# Antibody replacements at the surface of a sulfur carrier protein

The target is the sulfur carrier subunit of molybdopterin synthase from Actinomycetes. The site is a largely helical surface rich in charged side chains, with a strand and nearby loops contributing to it.

Target sequence: MSTPPRTPAGPVTVRYFAGARAATGIESETRSAATLEELVGQLVDAHGERLERVLTACSFLVDGTQTRDRSLPLAPGAVVDVLPPFAGG

Starting antibody Fv: VH: QVQLVQSGAEVKKPGASVKVSCKASGYTFTDLYNHWVRQAPGQGLEWMGYINFEFTRIKYHQNFKDRVTMTRDTSISTAYMELSRLRSDDTAVYYCARTEVDEDGRWYGKYWGQGTTVTVSS VL: DIVMSQSPSSLSASVGDRVTITCKSSQSDSDNILYSEDLAWYQQKPGKSPKLLIYWEHNQESGVPDRFSGSGSGTDFTLTISSLQPEDFATYYCQQEYKSQTFGQGTKLEIK

Predicted complex (target, then binder):
């Protein structure tokens, strides 16, 4: 019988700021990802360990709403901002 | 202030596996990288890999990639390293170490466990 | 992987001496991103865990005596102990963390 369906990921715009911008050398890019966790994996694979370390310290905005939920679904056309850390102390 | 306490010494036979634990206090588990470093008797420090607790990202050194598994249990602030298919040259002290990163991705703050002696002999 | 080459591999010195240990990175990658090298120096005494002395090339870790200093130029890095004390006899390691996590081979510092 057929395999379980998994809707293909739609386009997601990623915008880089501060240390993330410096780690990637670009302001933005488009990826196809269905969740924040999937997106982060793609970005680390593409840009390397320095970006992974920066992403650990960063805040994410998904369409303007801050999140740390790695399983968060990303709708097609979502905009994900990678911002400097929100200082905890 | 941060303390890392590792599990006790292990004696294993070749072909077995060992799982070393590293329990932390004083930090939230999601804010740290946990590294594993080993040191064979009379030898230098050998980095094995890390696990990033925020995104559960793992990087293994190529020499261990097919035999090592790093995991974590955030509910008890504990990281684990399991090394399979043990050989006599895996005899070493195994350390965990934890680090934080700044917004530029530079490491800062490094805390080490006391080490776990693993002896592999037939 | 980046290779970190330390020299000397061992060193005999007296209390009060000035000691210099070097570490060379094989890293020649021209990455246009200007992140400082993540270079650290560690001290390890027999039976003990490594202790961080210097991070980000020349920043002293809290509680480390002022006699320990780090410097660097390009791929060459130096740990200096300005006036050796009895408690400084140990093995010293450099570690570069920019594109690898490798340690140098170590420098054993012994009392003469």
């Amino acid at each position: 019988m057929s395999t379980p369906p998994r809707t293909p990921a739609g386009p997601v715009t990623v915008r880089y700021f501060a240390g993330a911008r410096a780690a990637t050398g670009i302001e933005s890019e488009t990826r196809s990802a269905a969740t924040l966790e999937e997106l982060v994996g793609q970005l680390v694979d593409a840009h390397g360990e320095r970006l992974e370390r920066v992403l650990t310290a960063c805040s994410f905005l998904v369409d303007g709403t801050q999140t740390r939920d790695r399983s968060l679904p990303l709708a097609p056309g979502a905009v994900v901002d990678v911002l400097p850390p929100f200082a905890g102390g | 202030q941060v303390q890392l306490v590792q599990s006790g010494a292990e004696v294993k036979k070749p072909g077995a596996s060992v799982k070393v634990s590293c329990k932390a206090s004083g930090y939230t588990f999601t804010d740290l990288y946990n590294h594993w470093v080993r040191q064979a008797p009379g030898q230098g420090l050998e980095w094995m890999g890390y696990i990033n607790f925020e995104f559960t990202r793992i990087k293994y050194h190529q020499n261990f990639k097919d035999r090592v598994t790093m995991t974590r249990d955030t509910s008890i602030s504990t990281a684990y390293m399991e090394l399979s298919r043990l050989r006599s040259d895996d005899t070493a002290v195994y350390y965990c170490a934890r680090t934080e990163v700044d917004e530029d991705g530079r490491w800062y703050g490094k805390y080490w466990g006391q080490g776990t002696t693993v002896t592999v002999s037939s | 992987d980046i290779v970190m080459s330390q020299s000397p591999s061992s060193l005999s010195a007296s209390v009060g001496d000035r000691v210099t240990i070097t570490c060379k990175s094989s890293q020649s990658d021209s990455d246009n991103i200007l992140y400082s090298e993540d270079l650290a120096w560690y001290q390890q005494k027999p039976g003990k865990s490594p202790k961080l002395l210097i991070y980000w090339e020349h920043n002293q870790e809290s509680g480390v005596p002022d006699r320990f200093s780090g410097s660097g130029s390009g791929t060459d890095f130096t740990l200096t102990i300005s006036s050796l004390q009895p408690e400084d006899f140990a093995t010293y390691y450099c570690q570069q963390e920019y594109k690898s996590q490798t340690f140098g081979q170590g420098t054993k510092l012994e009392i003469k």

Heavy- and light-chain residues carry the prefixes H: and L:, target residues have no prefix, and numbering is sequential along each chain. All structures and binding changes here are computed predictions, not observations. Each mutant is built on and compared with the template, the best design so far.

## CDR-H3 and CDR-L3 around Arg53

The first mutant pairs H:V101I with H:G105A in CDR-H3 and is predicted to be very harmful. In the template, H:Val101 rests against Arg53 and Thr56, while the backbone of H:Gly105 hydrogen-bonds to Arg53. The mutant cannot be placed reliably on the target. Both replacements add bulk and may crowd the loop, but their effects cannot be separated.

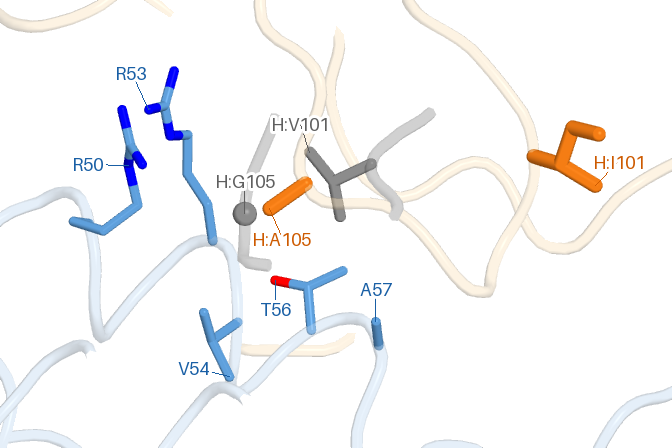
H:V101I and H:G105A are overlaid on the template pose near Arg50, Arg53 and Thr56, with old side chains gray, new ones orange and target residues blue. Here and below, any dashes link polar atoms that lie close in one sampled model; the text counts only contacts that most of the models share.

With L:E97D in CDR-L3, the modelled interface deteriorates sharply. L:Glu97 hydrogen-bonds to Arg53 through its backbone, and the mutant has no dependable binding geometry. Aspartate keeps both backbone and charge, so this contact does not explain why a shorter side chain costs so much.

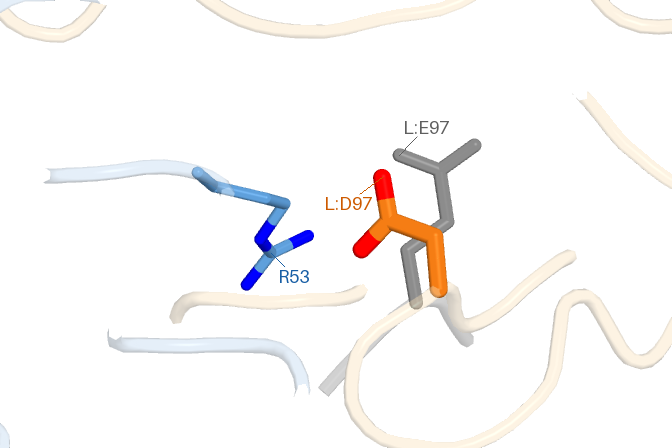
L:E97D is overlaid on the template pose beside Arg53.

## The first and second CDRs along the helical face

Combining H:F55Y in CDR-H2 with L:D38G in CDR-L1 is predicted to be harmful. H:Phe55 lies against Val40, Leu55, Thr56, Phe60 and Arg70, and L:Asp38 forms a salt bridge with Arg53. The mutant's placement is uncertain. A hydroxyl in a largely nonpolar patch could be costly, as could removal of the carboxylate.

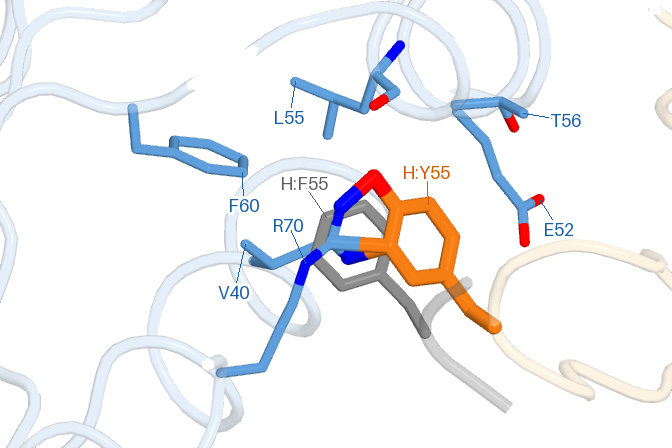
H:F55Y is shown with Val40, Leu55, Thr56, Phe60 and Arg70.

H:Y33L in CDR-H1 makes the modelled interface deteriorate greatly. The tyrosine packs against Arg53 and Thr56 and hydrogen-bonds to Thr56 and the Arg53 backbone. Leucine offers neither a flat ring nor a hydroxyl, which may be why no convincing complex emerges.

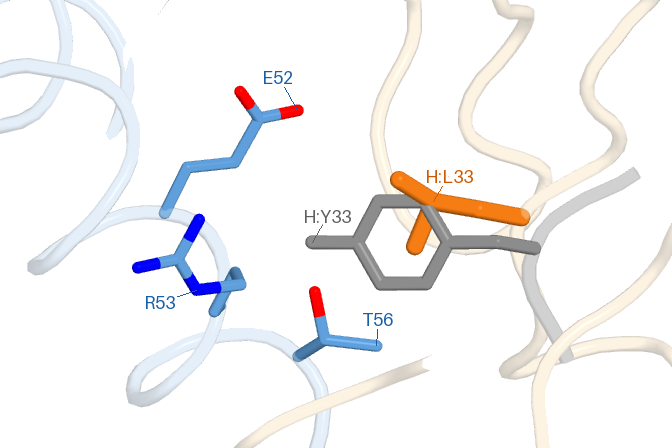
H:Y33L appears beside Glu52, Arg53 and Thr56.

H:Y33L together with L:Y35G in CDR-L1 is also predicted to be very harmful. L:Tyr35 has no consistent target contact in the template, and the mutant again lacks a trustworthy placement. Losing H:Tyr33 is probably sufficient, so we learn little about the light-chain replacement.

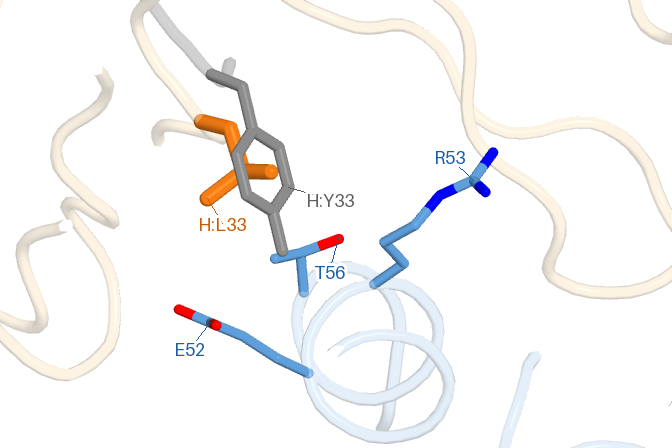
H:Y33L from the double mutant is shown with Glu52, Arg53 and Thr56.

## CDR-H2 near Phe60, Arg68 and Arg70

With H:E54W, the modelled interface improves greatly, and this mutant becomes the template. Glutamate offers a salt bridge to Arg68. Tryptophan instead packs against Val40, Phe60, Arg68 and Arg70, hydrogen-bonds to the Arg68 backbone, and uses its own backbone to bond to Arg70. Next door, H:Phe55 gives up Leu55 and Arg70 and gains Glu52.

The indole probably suits this patch because it can cover both hydrophobic residues and the long arginine side chains. An arginine on a target does not always call for an acid on the binder.

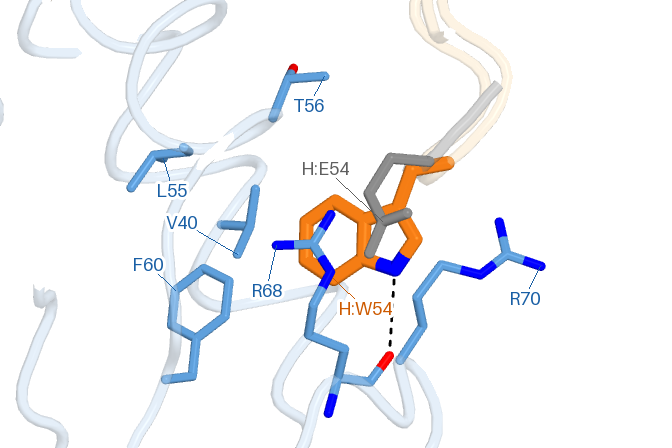
H:E54W is shown among Val40, Leu55, Phe60, Arg68 and Arg70.

The neighbouring replacement H:F55S is predicted to be helpful and is carried forward. Phenylalanine by now packs against Val40 and Glu52, whereas serine only grazes Arg70. H:Trp54 gains contact with Thr56, and H:Lys59 packs against Glu49, although H:Tyr50 loses Glu49 and H:Thr56 loses a hydrogen bond to Arg70. A small neighbour may give the tryptophan room to settle.

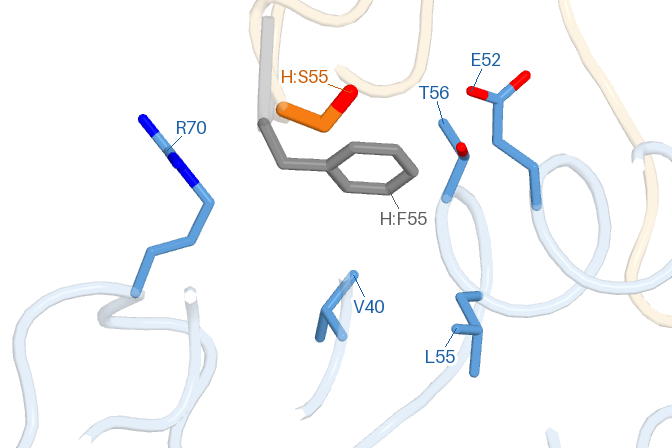
H:F55S is shown with Val40, Glu52, Thr56 and Arg70.

## The light chain and the helix bearing Arg53

On this newer template, L:E97D is again predicted to be very harmful. L:Glu97 now makes only marginal contact with Arg53, yet the mutant has no reliable pose. Glutamate's extra length may support the local antibody structure, though the target contacts cannot establish that.

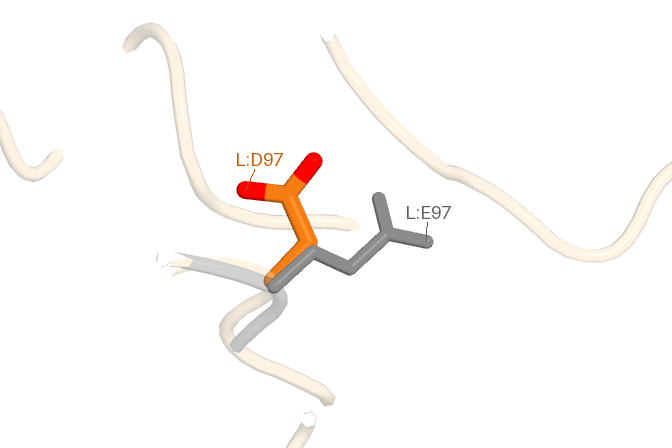
L:E97D is overlaid on the template pose, with no target residue near enough to draw.

When L:I33N in CDR-L1 is paired with L:Q101Y in CDR-L3, the modelled interface improves, and both enter the template. Neither original residue touches the target consistently. Now the L:Asn33 backbone hydrogen-bonds to Arg50, while L:Tyr101 packs against Glu49 and hydrogen-bonds to it.

Nearby, L:Asp38 adds a salt bridge to Arg50, and L:Tyr98 meets Glu49 and Arg50. The heavy chain sheds some packing: H:Trp54 with Thr56, H:Arg57 with Glu52, and H:Lys59 with Glu49. Broader light-chain coverage of the helix probably outweighs these losses, but neither replacement can take sole credit.

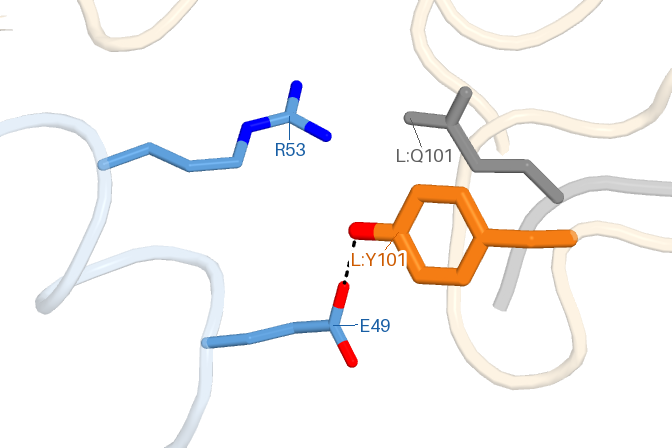
L:Q101Y is shown with Glu49 and Arg53.

## CDR-H1 and the base of CDR-H3

H:D31W in CDR-H1 is predicted to be harmful. In the current template, the aspartate touches Thr56 and forms a salt bridge with Arg68. Tryptophan finds no lasting contact, although H:Arg57 regains its packing with Glu52. The likely cost is a lost charge pair with nothing for the larger ring to cover.

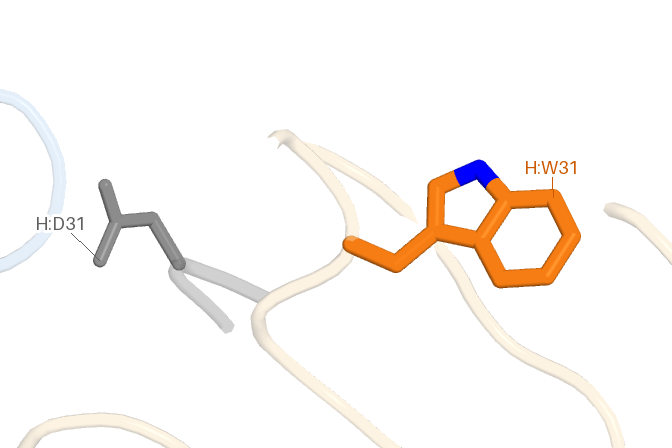
H:D31W is shown with the template overlaid on the new pose and no target residue within drawing range.

Introducing H:T99E at the base of CDR-H3 makes the modelled interface deteriorate severely. The threonine has no stable target contact, and the mutant cannot be positioned with confidence. A longer, charged side chain may disturb the foundation of the loop.

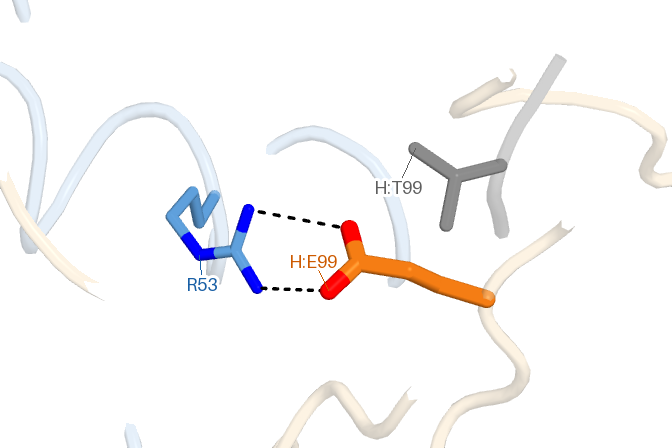
H:T99E is shown with Arg53.

Pairing H:T99E with H:I58T in CDR-H2 is likewise predicted to be very harmful. Neither original residue engages the target steadily, nor does H:Thr58. H:Glu99 does form a salt bridge with Arg53, but the pose shifts. H:Tyr50 trades its bond to Glu52 for Glu49, H:Trp107 bonds to the Arg53 backbone, H:Asp31 loses Thr56, and H:Trp54 loses Val40. Taken together, the two mutants suggest that glutamate fits poorly here even when it finds a partner.

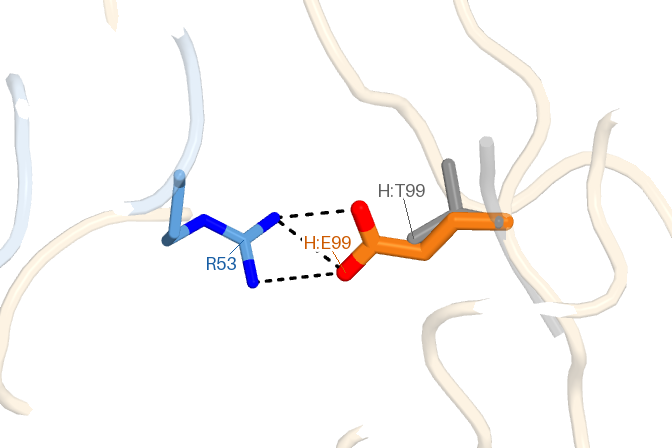
H:T99E is shown near Arg53, with the template overlaid on the new pose.

## CDR-L1, CDR-H1 and CDR-L3

L:D31F in CDR-L1 is predicted to be harmless but brings no clear gain, so the template stays. The aspartate has no regular target contact, and phenylalanine merely brushes Arg50, while H:Arg57 recovers packing with Glu52. This position seems too peripheral for the change to matter much.

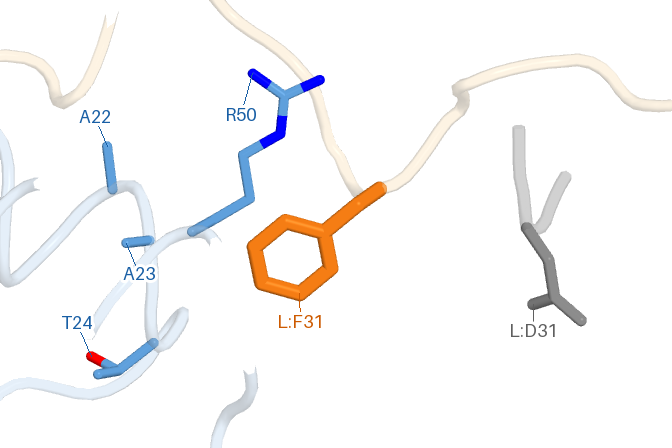
L:D31F is shown with Ala22, Ala23, Thr24 and Arg50, with the template overlaid on the new pose.

With H:D31T and L:E97D together, the modelled interface deteriorates greatly. Threonine loses the aspartate's contacts with Thr56 and Arg68, while L:Asp97 retains the backbone bond to Arg53. Elsewhere, H:Ser55 loses the backbone bond it now makes to Arg70, and H:Arg57 gains packing with Glu52. Both replacements may contribute, since L:E97D fares badly alone and H:D31W removes the same salt bridge.

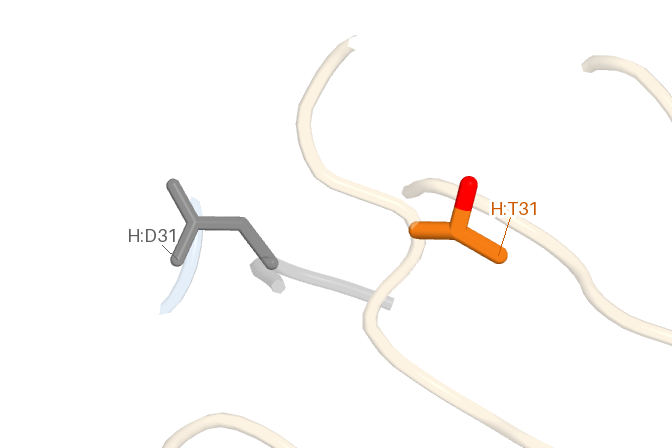
H:D31T is shown with the template overlaid on the new pose and no target residue close enough to include.

## The heavy-chain loops around Arg53

The combination of H:S55A in CDR-H2 and H:R106W in CDR-H3 is predicted to be very harmful. In the template, the H:Ser55 backbone bonds to Arg70, and H:Arg106 only skims Arg53. No credible pose is obtained for the mutant. Alanine could in principle keep a backbone bond, which casts suspicion on the tryptophan, but this pair does not isolate it.

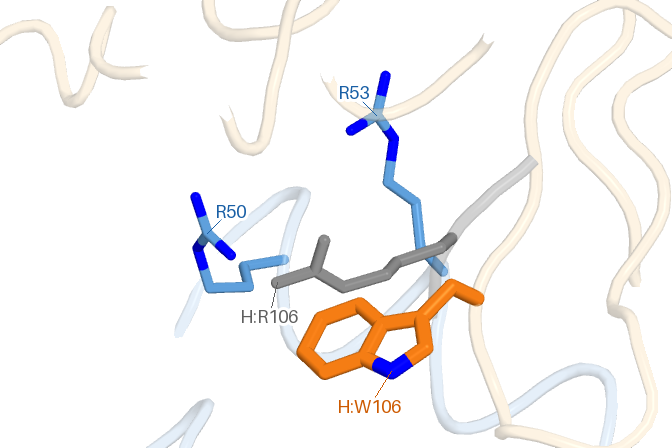
H:R106W is shown with Arg50 and Arg53.

H:R106P alone makes the modelled interface deteriorate drastically. Despite the arginine's faint contact with Arg53, replacing it leaves the complex poorly defined. Proline restricts the backbone and might displace the flanking H:Gly105 and H:Trp107, both of which engage Arg53, or the arginine itself may be needed.

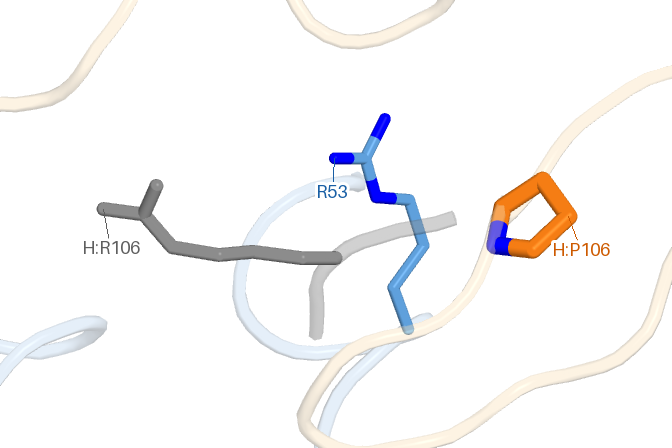
H:R106P is overlaid on the template pose beside Arg53.

In CDR-H1, H:Y33N is predicted to be highly harmful. The tyrosine now hydrogen-bonds to Glu52 and lies against Glu52, Arg53 and Thr56, whereas the mutant has no secure placement. Since both nonpolar leucine and polar asparagine fare badly, this position probably needs tyrosine's combination of reach, ring and hydroxyl.

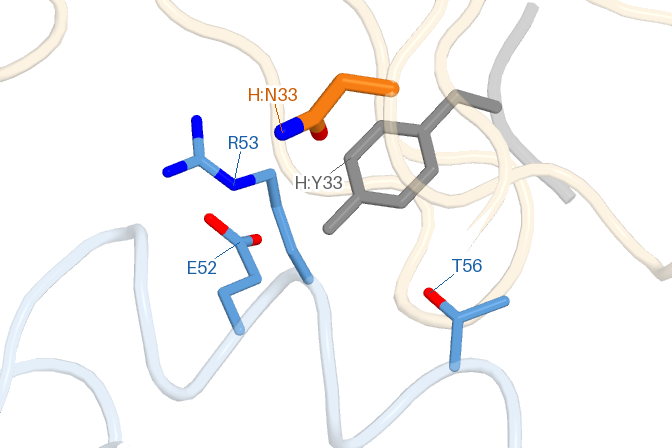
H:Y33N is shown with Glu52, Arg53 and Thr56.

With H:R106I, the modelled interface deteriorates steeply. Isoleucine loses the arginine's light touch on Arg53, and packing also disappears between H:Asp31 and Thr56 and between H:Trp54 and Leu55. Proline's rigidity therefore cannot be the whole explanation at this position. The arginine may help organise CDR-H3 in a way its target contacts do not reveal.

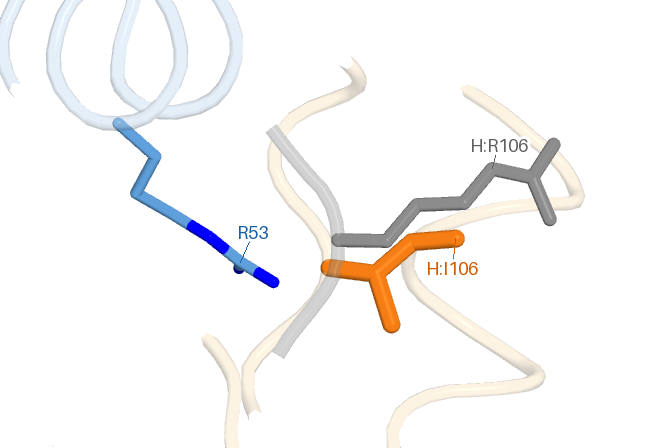
H:R106I is shown with Arg53.

## The interface as a whole

The best design carries H:E54W, H:F55S, L:I33N and L:Q101Y. Its modelled interface improves greatly over the start and is predicted with confidence.

Final antibody Fv: VH: QVQLVQSGAEVKKPGASVKVSCKASGYTFTDLYNHWVRQAPGQGLEWMGYINFWSTRIKYHQNFKDRVTMTRDTSISTAYMELSRLRSDDTAVYYCARTEVDEDGRWYGKYWGQGTTVTVSS VL: DIVMSQSPSSLSASVGDRVTITCKSSQSDSDNNLYSEDLAWYQQKPGKSPKLLIYWEHNQESGVPDRFSGSGSGTDFTLTISSLQPEDFATYYCQQEYKSYTFGQGTKLEIK

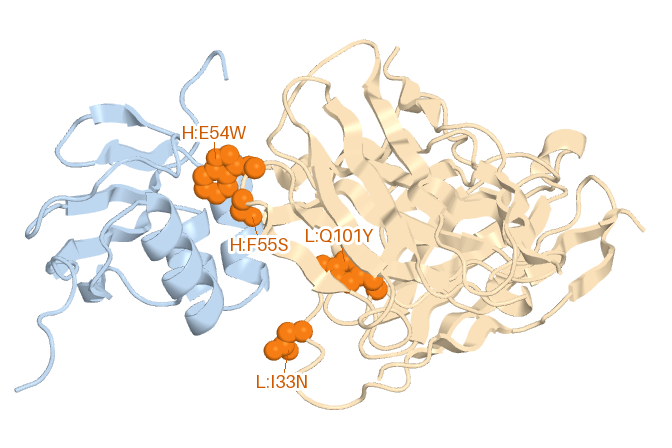
The final complex shows the target in pale blue, the binder in pale orange, and side chains that differ from the start as orange spheres.

The predictions favor a large aromatic residue, H:Trp54, over the patch formed by Val40, Leu55, Phe60, Arg68 and Arg70, with the small H:Ser55 beside it. At the centre, they favor H:Tyr33 against Glu52, Arg53 and Thr56, with H:Val101, H:Gly105 and H:Trp107 around Arg53. On the light-chain side, the pair L:Asn33 and L:Tyr101 extends hydrogen bonding to Arg50 and Glu49.

Complementary charges complete the preferred surface. H:Asp31 faces Arg68, L:Asp38 faces Arg50 and Arg53, H:Arg57 faces Asp45 and Glu52, and H:Lys59 faces Glu49.

The predictions argue against shrinking H:Tyr33, removing the acid at H:Asp31, enlarging H:Val101 and H:Gly105 together, or replacing H:Thr99 with glutamate. They also favor keeping L:Glu97 and H:Arg106, whose side chains appear to matter far more than their modest target contacts suggest.